An aspartate near the end of a helix stands out at this site, its charge exposed beside a patch of alanines, valine and leucine. It belongs to an HMA domain-containing protein from Alicyclobacillaceae.

Target sequence: MAEMTVKVLGMTCDHCKRAVEQALQALPGVSKAQANVAAGLATIEFTKQLSEEAVKVAIEDAGYDWGGKA

Starting antibody Fv: VH: EVQLVQSGAELKKPGESLKISCKASGYNFAYNWMVWVRQMPGEGLEWMGSIYPADSDTRYSLSFEGRVTFSVDKSTTTAYLQWSSLKVSDSAIYYCARFRYGSRPKDNYFPWGQGTLVTVSS VL: DIVMTQSPSSLSASVGDRVTITCRASQSIDEFLNWYQQKPGKAPKVLIYAADQLGSGIPSRFSGSGSGSHFTLTISSLQPEDFATYYCQETFSIAKGTFGQGTKVEIK

Co-folded model of the target and the binder:
Amino acid sequence: MAEMTVKVLGMTCDHCKRAVEQALQALPGVSKAQANVAAGLATIEFTKQLSEEAVKVAIEDAGYDWGGKA
Amino acid sequence: EVQLVQSGAELKKPGESLKISCKASGYNFAYNWMVWVRQMPGEGLEWMGSIYPADSDTRYSLSFEGRVTFSVDKSTTTAYLQWSSLKVSDSAIYYCARFRYGSRPKDNYFPWGQGTLVTVSS
Amino acid sequence: DIVMTQSPSSLSASVGDRVTITCRASQSIDEFLNWYQQKPGKAPKVLIYAADQLGSGIPSRFSGSGSGSHFTLTISSLQPEDFATYYCQETFSIAKGTFGQGTKVEIK
Repeated sequence: MAEMTVKVLGMTCDHCKRAVEQALQALPGVSKAQANVAAGLATIEFTKQLSEEAVKVAIEDAGYDWGGKA
Repeated sequence: EVQLVQSGAELKKPGESLKISCKASGYNFAYNWMVWVRQMPGEGLEWMGSIYPADSDTRYSLSFEGRVTFSVDKSTTTAYLQWSSLKVSDSAIYYCARFRYGSRPKDNYFPWGQGTLVTVSS
Repeated sequence: DIVMTQSPSSLSASVGDRVTITCRASQSIDEFLNWYQQKPGKAPKVLIYAADQLGSGIPSRFSGSGSGSHFTLTISSLQPEDFATYYCQETFSIAKGTFGQGTKVEIK
């Protein structure tokens, strides 16, 4: 089990949190995703190689900006 | 500019194989789930399954597992749906669509292919 | 698996009427629900995503509401071009999307 923490810009509410978490959890191999709105971060647990580009696309499809790895 | 263009209508006989295509453009094909949807004549929309092109992770509906195969060619950004042996009951329109999550996606596009009519008759 | 149930199966209404279509999920799906419009011979087109977000280029007379297991699509003032079949779809299941059976709207 591996973990990645990334910056997510523009999260301001609980709806934002759920949208980001759902999009990240839909990525193949992701077992858990948790967004922290106050910190502007998302933590992703995964069981197989997870591309940063896949994470970026998922965050942007949720309507927020990729801020890079934390 | 975002679009899905499907291959043309097919007239086939029972027992024949078939592979139909869905060409994607204007978005990141590799890192977006694509779904296949069946619509039988006069009926509703039915999820057949999904594929994630980057690693070909594939999820089939129970109704279609073992009946169809999904594949992709990332170099041509094309998804494929194929049958090894068609039945008359496979006669339908088949759609590909980009599967989206999120409340405010940047491009705001939810493209569907135009559909491929498959007619299987003896 | 999640079962999506739409009601009504069909309806007839006049131009200018307020039309409401409902969709119920067999379990809570949060806000992960899309609404589509399909006209005869055409591919479906997204109207509403994430329960209440208006699709690109969709007229403001369309709106969605609800969360959990009960959702509504509303057309505030029915227009002749709104003759179509409408589908809800859950997007809660990972990489899967179950459709409701559809609601046919006829204009009188």

Numbering is sequential along each chain; antibody residues are marked heavy or light, and unmarked ones are the target's. Every structure and binding outcome here is computed, with no measurement behind it.

That aspartate is D61. The heavy chain covers its helix and the loop around P28, while the light chain meets the helix running from H15 to A26. Each mutant is built on the best design so far, the incumbent, and compared with it.

## Heavy R100N + light I94L

Heavy R100, in CDR-H3, forms a salt bridge with D61, and light I94, in CDR-L3, rests on Q25 and A26. The takeaway for this pair is that predicted binding improves, so it becomes the incumbent.

Light L94 keeps both contacts, while heavy N100 only grazes D61. Heavy N32 gains a hydrogen bond to D61, light F32 reaches R18, and heavy N28 loses its bond to E53. Heavy D107 no longer crowds D61, so relieved charge repulsion may contribute.

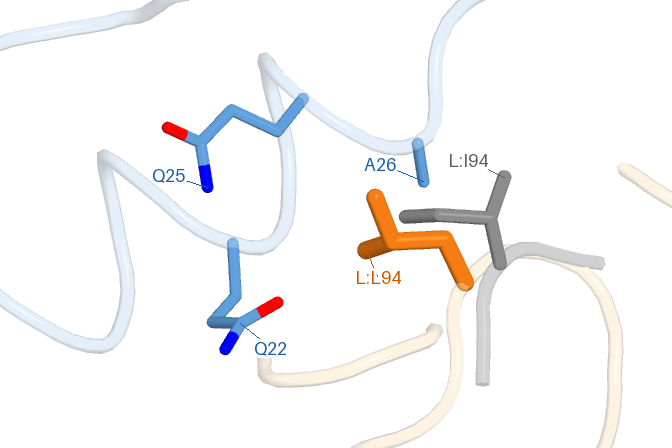
Light I94L beside Q22, Q25 and A26, with the old side chain gray, the new one orange and target residues blue. These views use one predicted model apiece and draw its polar contacts as dashes; the text goes by what most predictions agree on, which may be fewer bonds.

## Heavy Y31N + R98Q

Heavy Y31, in CDR-H1, lies across S51, E53, A54 and V57; heavy R98 pairs with D61. The prediction classes this mutant as strongly affinity-reducing.

No reliable pose emerges. Losing a broad ring and a charge together could explain that.

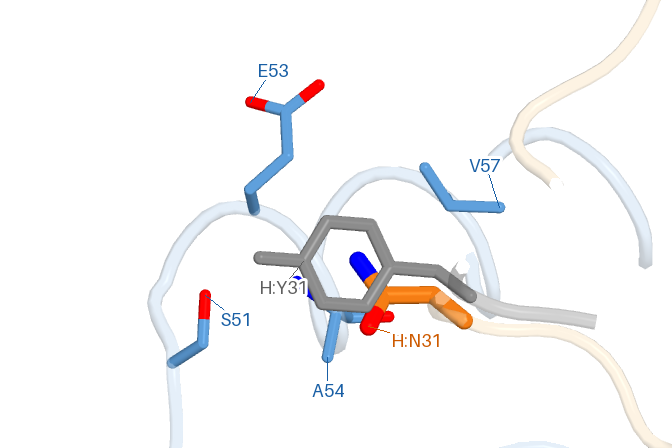
Heavy Y31N, laid onto the incumbent's pose, near S51, E53, A54 and V57.

## Heavy Y31P + R98A

The same ring and salt bridge are replaced, now by proline and alanine. Introducing them is expected to lower binding sharply.

Again the placement is uncertain. Alanine cannot pair with D61, and proline may distort the loop.

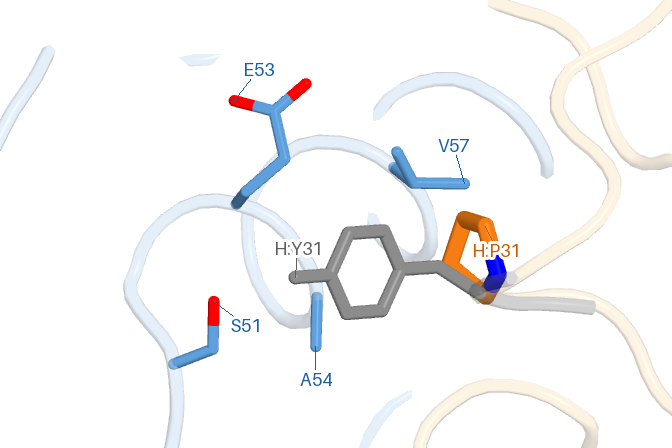
Heavy Y31P, superposed on the incumbent's pose, against S51, E53, A54 and V57.

## Heavy Y31I + light D30T

Heavy Y31 covers the patch around A54, and light D30, in CDR-L1, packs and pairs with R18. Grafting these mutations onto the incumbent greatly loosens its modelled grip.

The complex cannot be placed confidently, even with heavy R98 retained. The tyrosine is the common loss so far, though never the only one.

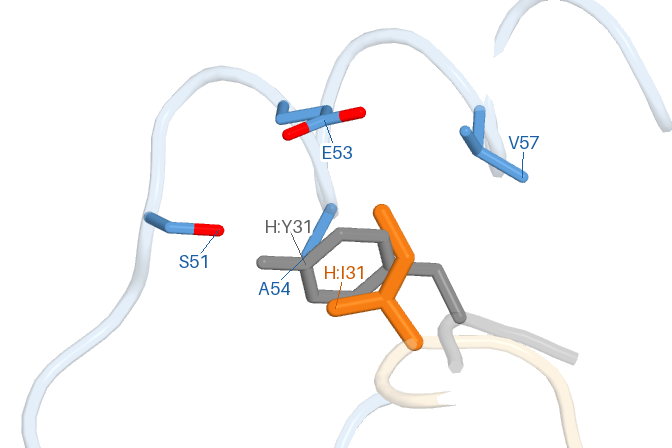
Heavy Y31I with S51, E53, A54 and V57.

## Heavy W33L + R104L

Heavy W33 hydrogen-bonds to the A26 backbone and leans on P28, while heavy R104 bonds to Y64. Incorporating two leucines is predicted to reduce affinity greatly.

There is no dependable pose to inspect. Leucine side chains cannot donate hydrogen bonds, which may matter at either position.

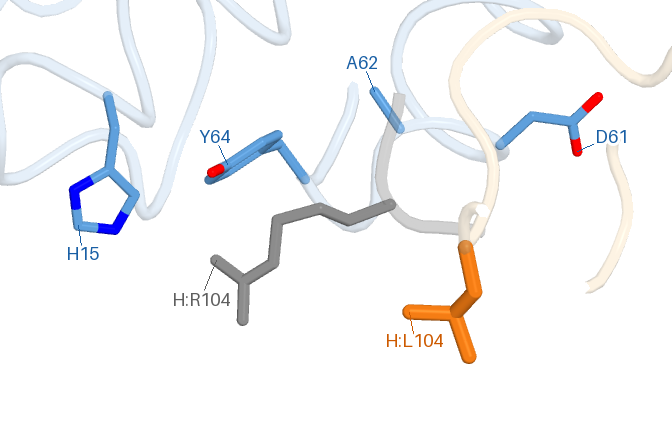
Heavy R104L near H15, D61, A62 and Y64.

## Heavy W33K + P105Y

Heavy W33 sits against A26 and P28, and heavy P105 just brushes D61. In the computed ranking, this mutant falls far below the incumbent.

Its docking is unresolved. Besides the lost indole, removing proline could change the shape of CDR-H3.

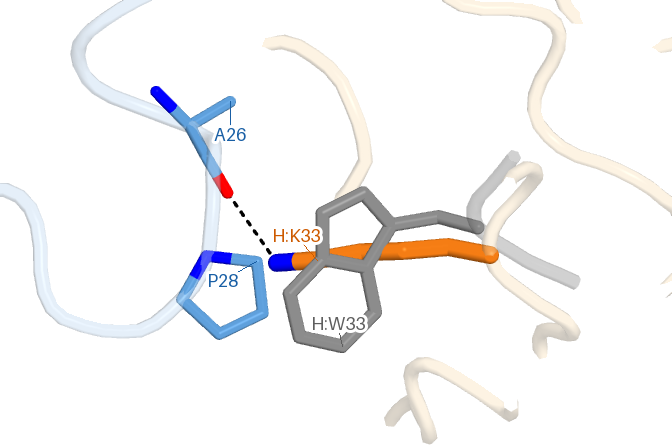
Heavy W33K beside A26 and P28.

## Heavy R98F + light D30H

Both original residues make salt bridges, heavy R98 to D61 and light D30 to R18. Here, predicted binding deteriorates badly.

No convincing arrangement appears, plausibly because two charge pairs disappear at once.

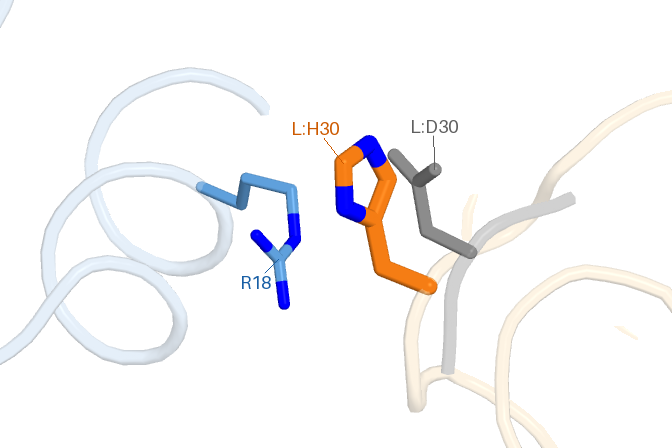
Light D30H, laid onto the incumbent's pose, next to R18.

## Heavy N28R + N32Y

In CDR-H1, heavy N28 touches V57 and heavy N32 hydrogen-bonds to D61. This mutant is classed as affinity-enhancing in the prediction and takes over as incumbent.

Heavy R28 packs on E53 and V57 and forms a salt bridge with E53, while heavy Y32 covers V57 and D61. Heavy Y101 gains a backbone hydrogen bond to D61, and heavy K106 packs on E60. Added coverage and complementary charge seem to outweigh losing the heavy R98 bridge and heavy Y31's contact with S51, though neither mutation is tested alone.

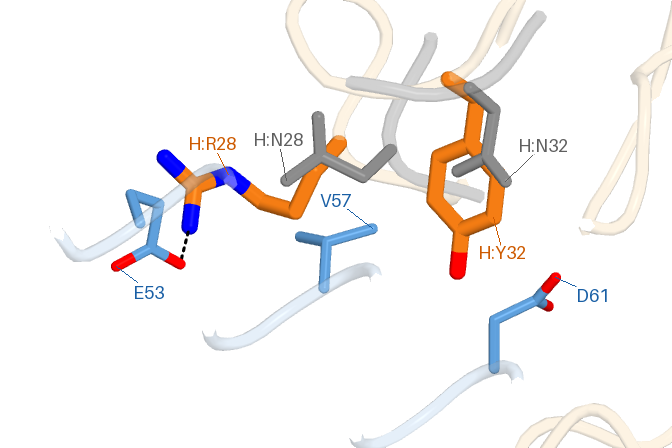
Heavy N28R + N32Y with E53, V57 and D61.

## Heavy Y32H + light D30G

Heavy Y32 spans V57 and D61, and light D30 pairs with R18. Introducing this pair should lower binding, according to the model.

Heavy H32 keeps V57 and hydrogen-bonds to D61, but heavy Y101 loses its backbone bond and light G30 makes no stable contact. The new bonds, including one from light T91 to Q22, apparently do not compensate.

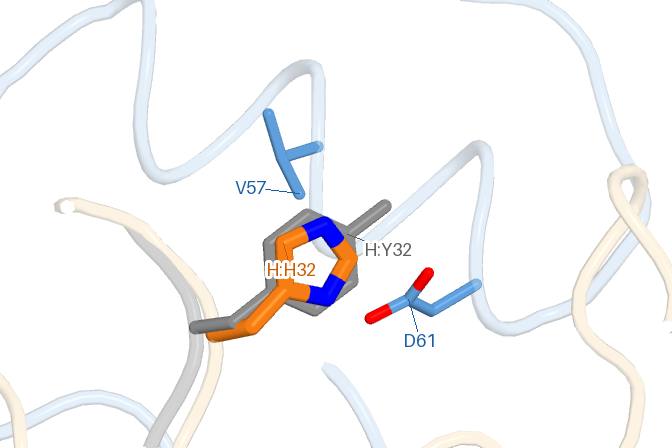
Heavy Y32H beside V57 and D61.

## Heavy Y101F + light D30W

Heavy Y101 nestles among A23, A26, L27, A58 and D61, its backbone bonded to D61; light D30 bridges to R18. With these mutations grafted on, the predicted grip loosens greatly.

Heavy F101 only skims the surface, and light W30 touches R18 without pairing with its charge. The hydroxyl may help seat the ring, but the lost D61 bond came from the backbone, so any effect on it is indirect.

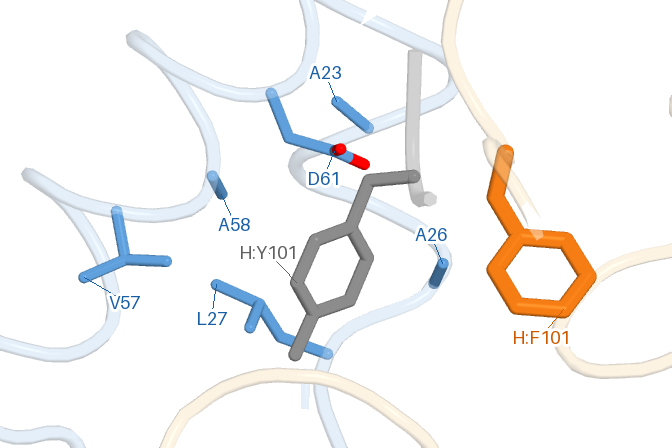
Heavy Y101F among A23, A26, L27, V57, A58 and D61.

## Heavy Y31H + light F92T

Heavy Y31 now covers E53, A54 and V57, and light F92 bonds to Q22 through its backbone. Incorporating this pair cuts expected affinity steeply.

Both replacements keep those contacts, although light L94 slips off Q25. The contacts do not explain so large a drop.

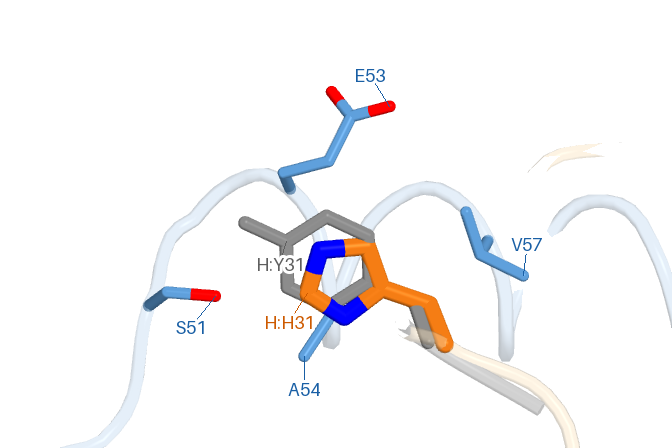
Heavy Y31H with S51, E53, A54 and V57.

## Heavy N100K + light L94I

Heavy N100 grazes D61, and light L94 rests on Q25 and A26. This mutant is predicted to underperform the incumbent.

Heavy K100 gains a salt bridge to D61, and light I94 keeps both contacts. However, the light D30 bridge, light F92's bond to Q22 and heavy R28's packing on V57 all vanish. One new charge pair seems to come at a wider cost.

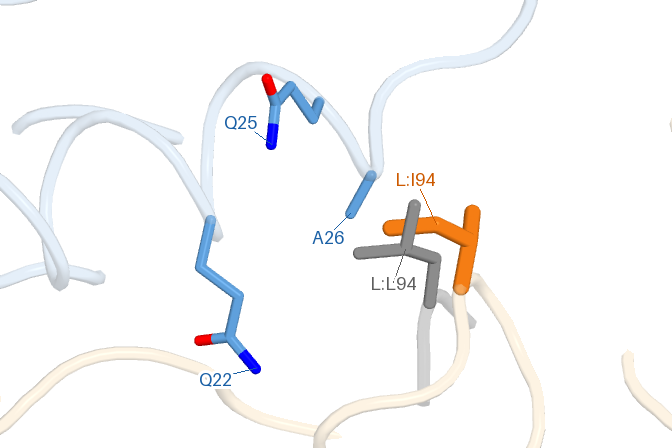
Light L94I near Q22, Q25 and A26.

## Heavy W33K + K106F

Heavy W33 holds A26 and P28. Heavy K106 packs on E60 and G63, bonds backbone to backbone with E60, and pairs with D65. The upshot is that modelled binding deteriorates.

Heavy K33 preserves the tryptophan's contacts, but heavy F106 has no lasting contact, and a restored heavy R98 bridge to D61 does not rescue the mutant. The acidic edge probably suits lysine better. Since heavy W33K permits a pose here, it alone seems insufficient to explain the earlier unresolved docking.

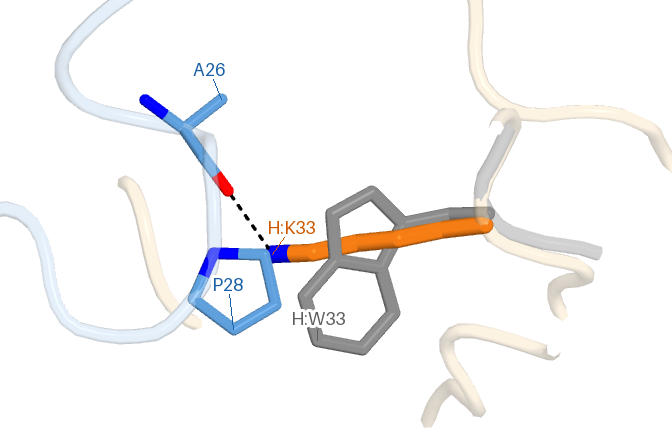
Heavy W33K against A26 and P28.

## Heavy N100V + light L94I

Again the starting points are heavy N100, at the fringe of D61, and light L94, on Q25 and A26. The computed class is strongly affinity-reducing.

Local contacts hardly change, but heavy Y101 loses its D61 bond and heavy R28 leaves V57. Branched valine may disturb CDR-H3. Still, every alternative to heavy N100 comes with light I94, so their effects remain entangled.

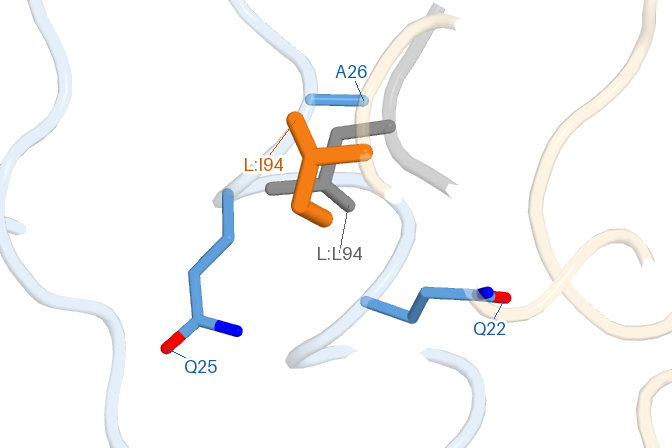
Light L94I with Q22, Q25 and A26.

## Heavy Y31M + Y32Q

Together these tyrosines cover E53, A54, V57 and D61. Replacing them is predicted to lower binding substantially.

Heavy M31 keeps its partners, while heavy Q32 bonds to D61 but leaves V57. Heavy R28, Y101 and K106 each lose a contact, suggesting that the rings help position their neighbours.

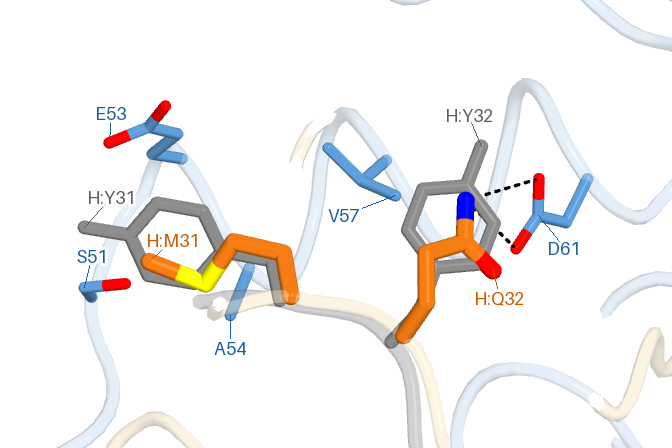
Heavy Y31M + Y32Q near S51, E53, A54, V57 and D61.

## Heavy W33M + light F32L

Heavy W33 engages A26 and P28, and light F32 lies on R18, A19 and Q22. Grafting these mutations on leaves the modelled grip much looser.

No trustworthy pose results. Hydrophobicity alone may not replace two flat aromatic faces.

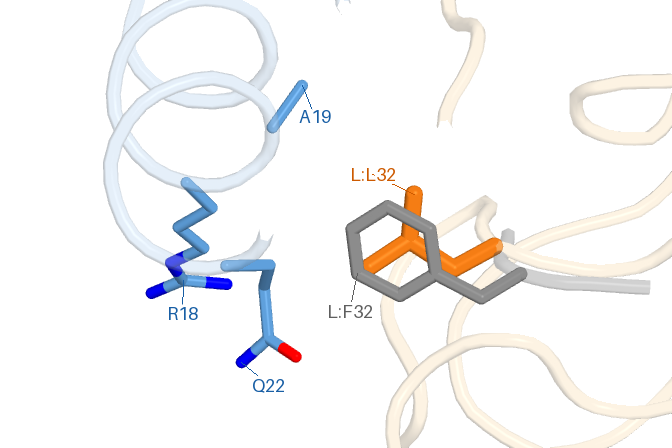
Light F32L beside R18, A19 and Q22.

## Heavy Y101R + light F32L

Heavy Y101 fills the patch between the helices, and light F32 covers R18, A19 and Q22. Incorporating this pair is expected to reduce affinity drastically.

The pose is again undetermined. Arginine probably suits that largely nonpolar patch poorly, although light F32L could also be responsible.

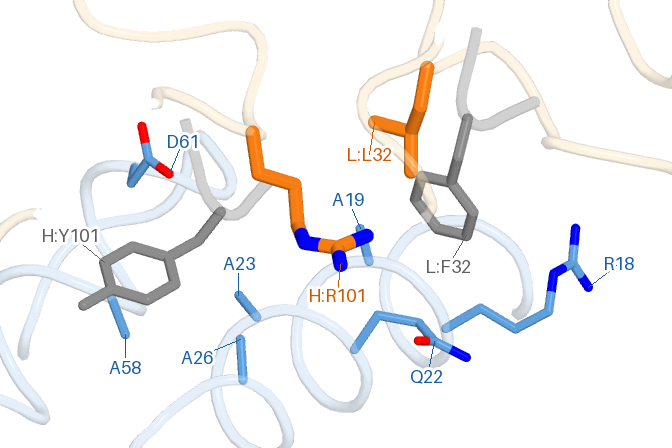
Heavy Y101R + light F32L with R18, A19, Q22, A23, A26, A58 and D61.

## What the target wants

The best design carries heavy N28R + N32Y + R100N and light I94L. Its predicted binding is far better than the start's, with moderate confidence in the interface.

Final sequence: VH: EVQLVQSGAELKKPGESLKISCKASGYRFAYYWMVWVRQMPGEGLEWMGSIYPADSDTRYSLSFEGRVTFSVDKSTTTAYLQWSSLKVSDSAIYYCARFNYGSRPKDNYFPWGQGTLVTVSS VL: DIVMTQSPSSLSASVGDRVTITCRASQSIDEFLNWYQQKPGKAPKVLIYAADQLGSGIPSRFSGSGSGSHFTLTISSLQPEDFATYYCQETFSLAKGTFGQGTKVEIK

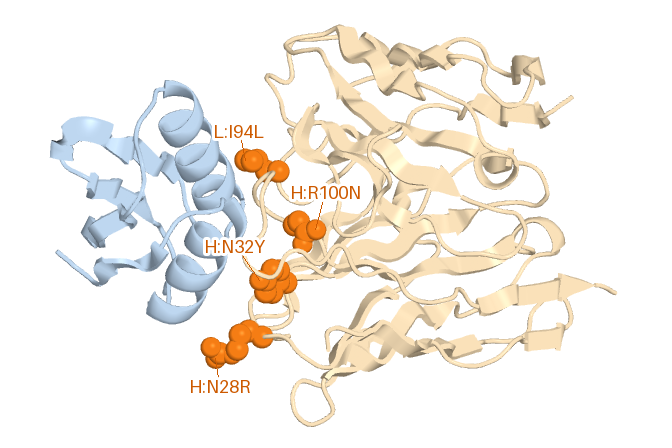
The final complex, target pale blue and binder pale orange, with side chains that differ from the start as orange spheres.

The predictions favor an aromatic centre: tyrosines at heavy 31 and 32 over V57, heavy Y101 between the helices, heavy W33 at A26 and P28, and light F32 along R18 to Q22. Around it they favor complementary charges, with heavy R28 facing E53, heavy K106 facing D65, and light D30 and E31 facing R18. Heavy D55 and D57 pair with K48, though neither is varied.

D61 appears best served by tyrosine packing and backbone bonds from heavy Y101 and G102, with asparagine at heavy 100 accompanied by leucine at light 94. The predictions argue against shrinking the rings, stripping the peripheral charges, or chasing a D61 salt bridge at the expense of other contacts. Because the mutations all come in pairs, these preferences are firmer for the combinations than for any single residue.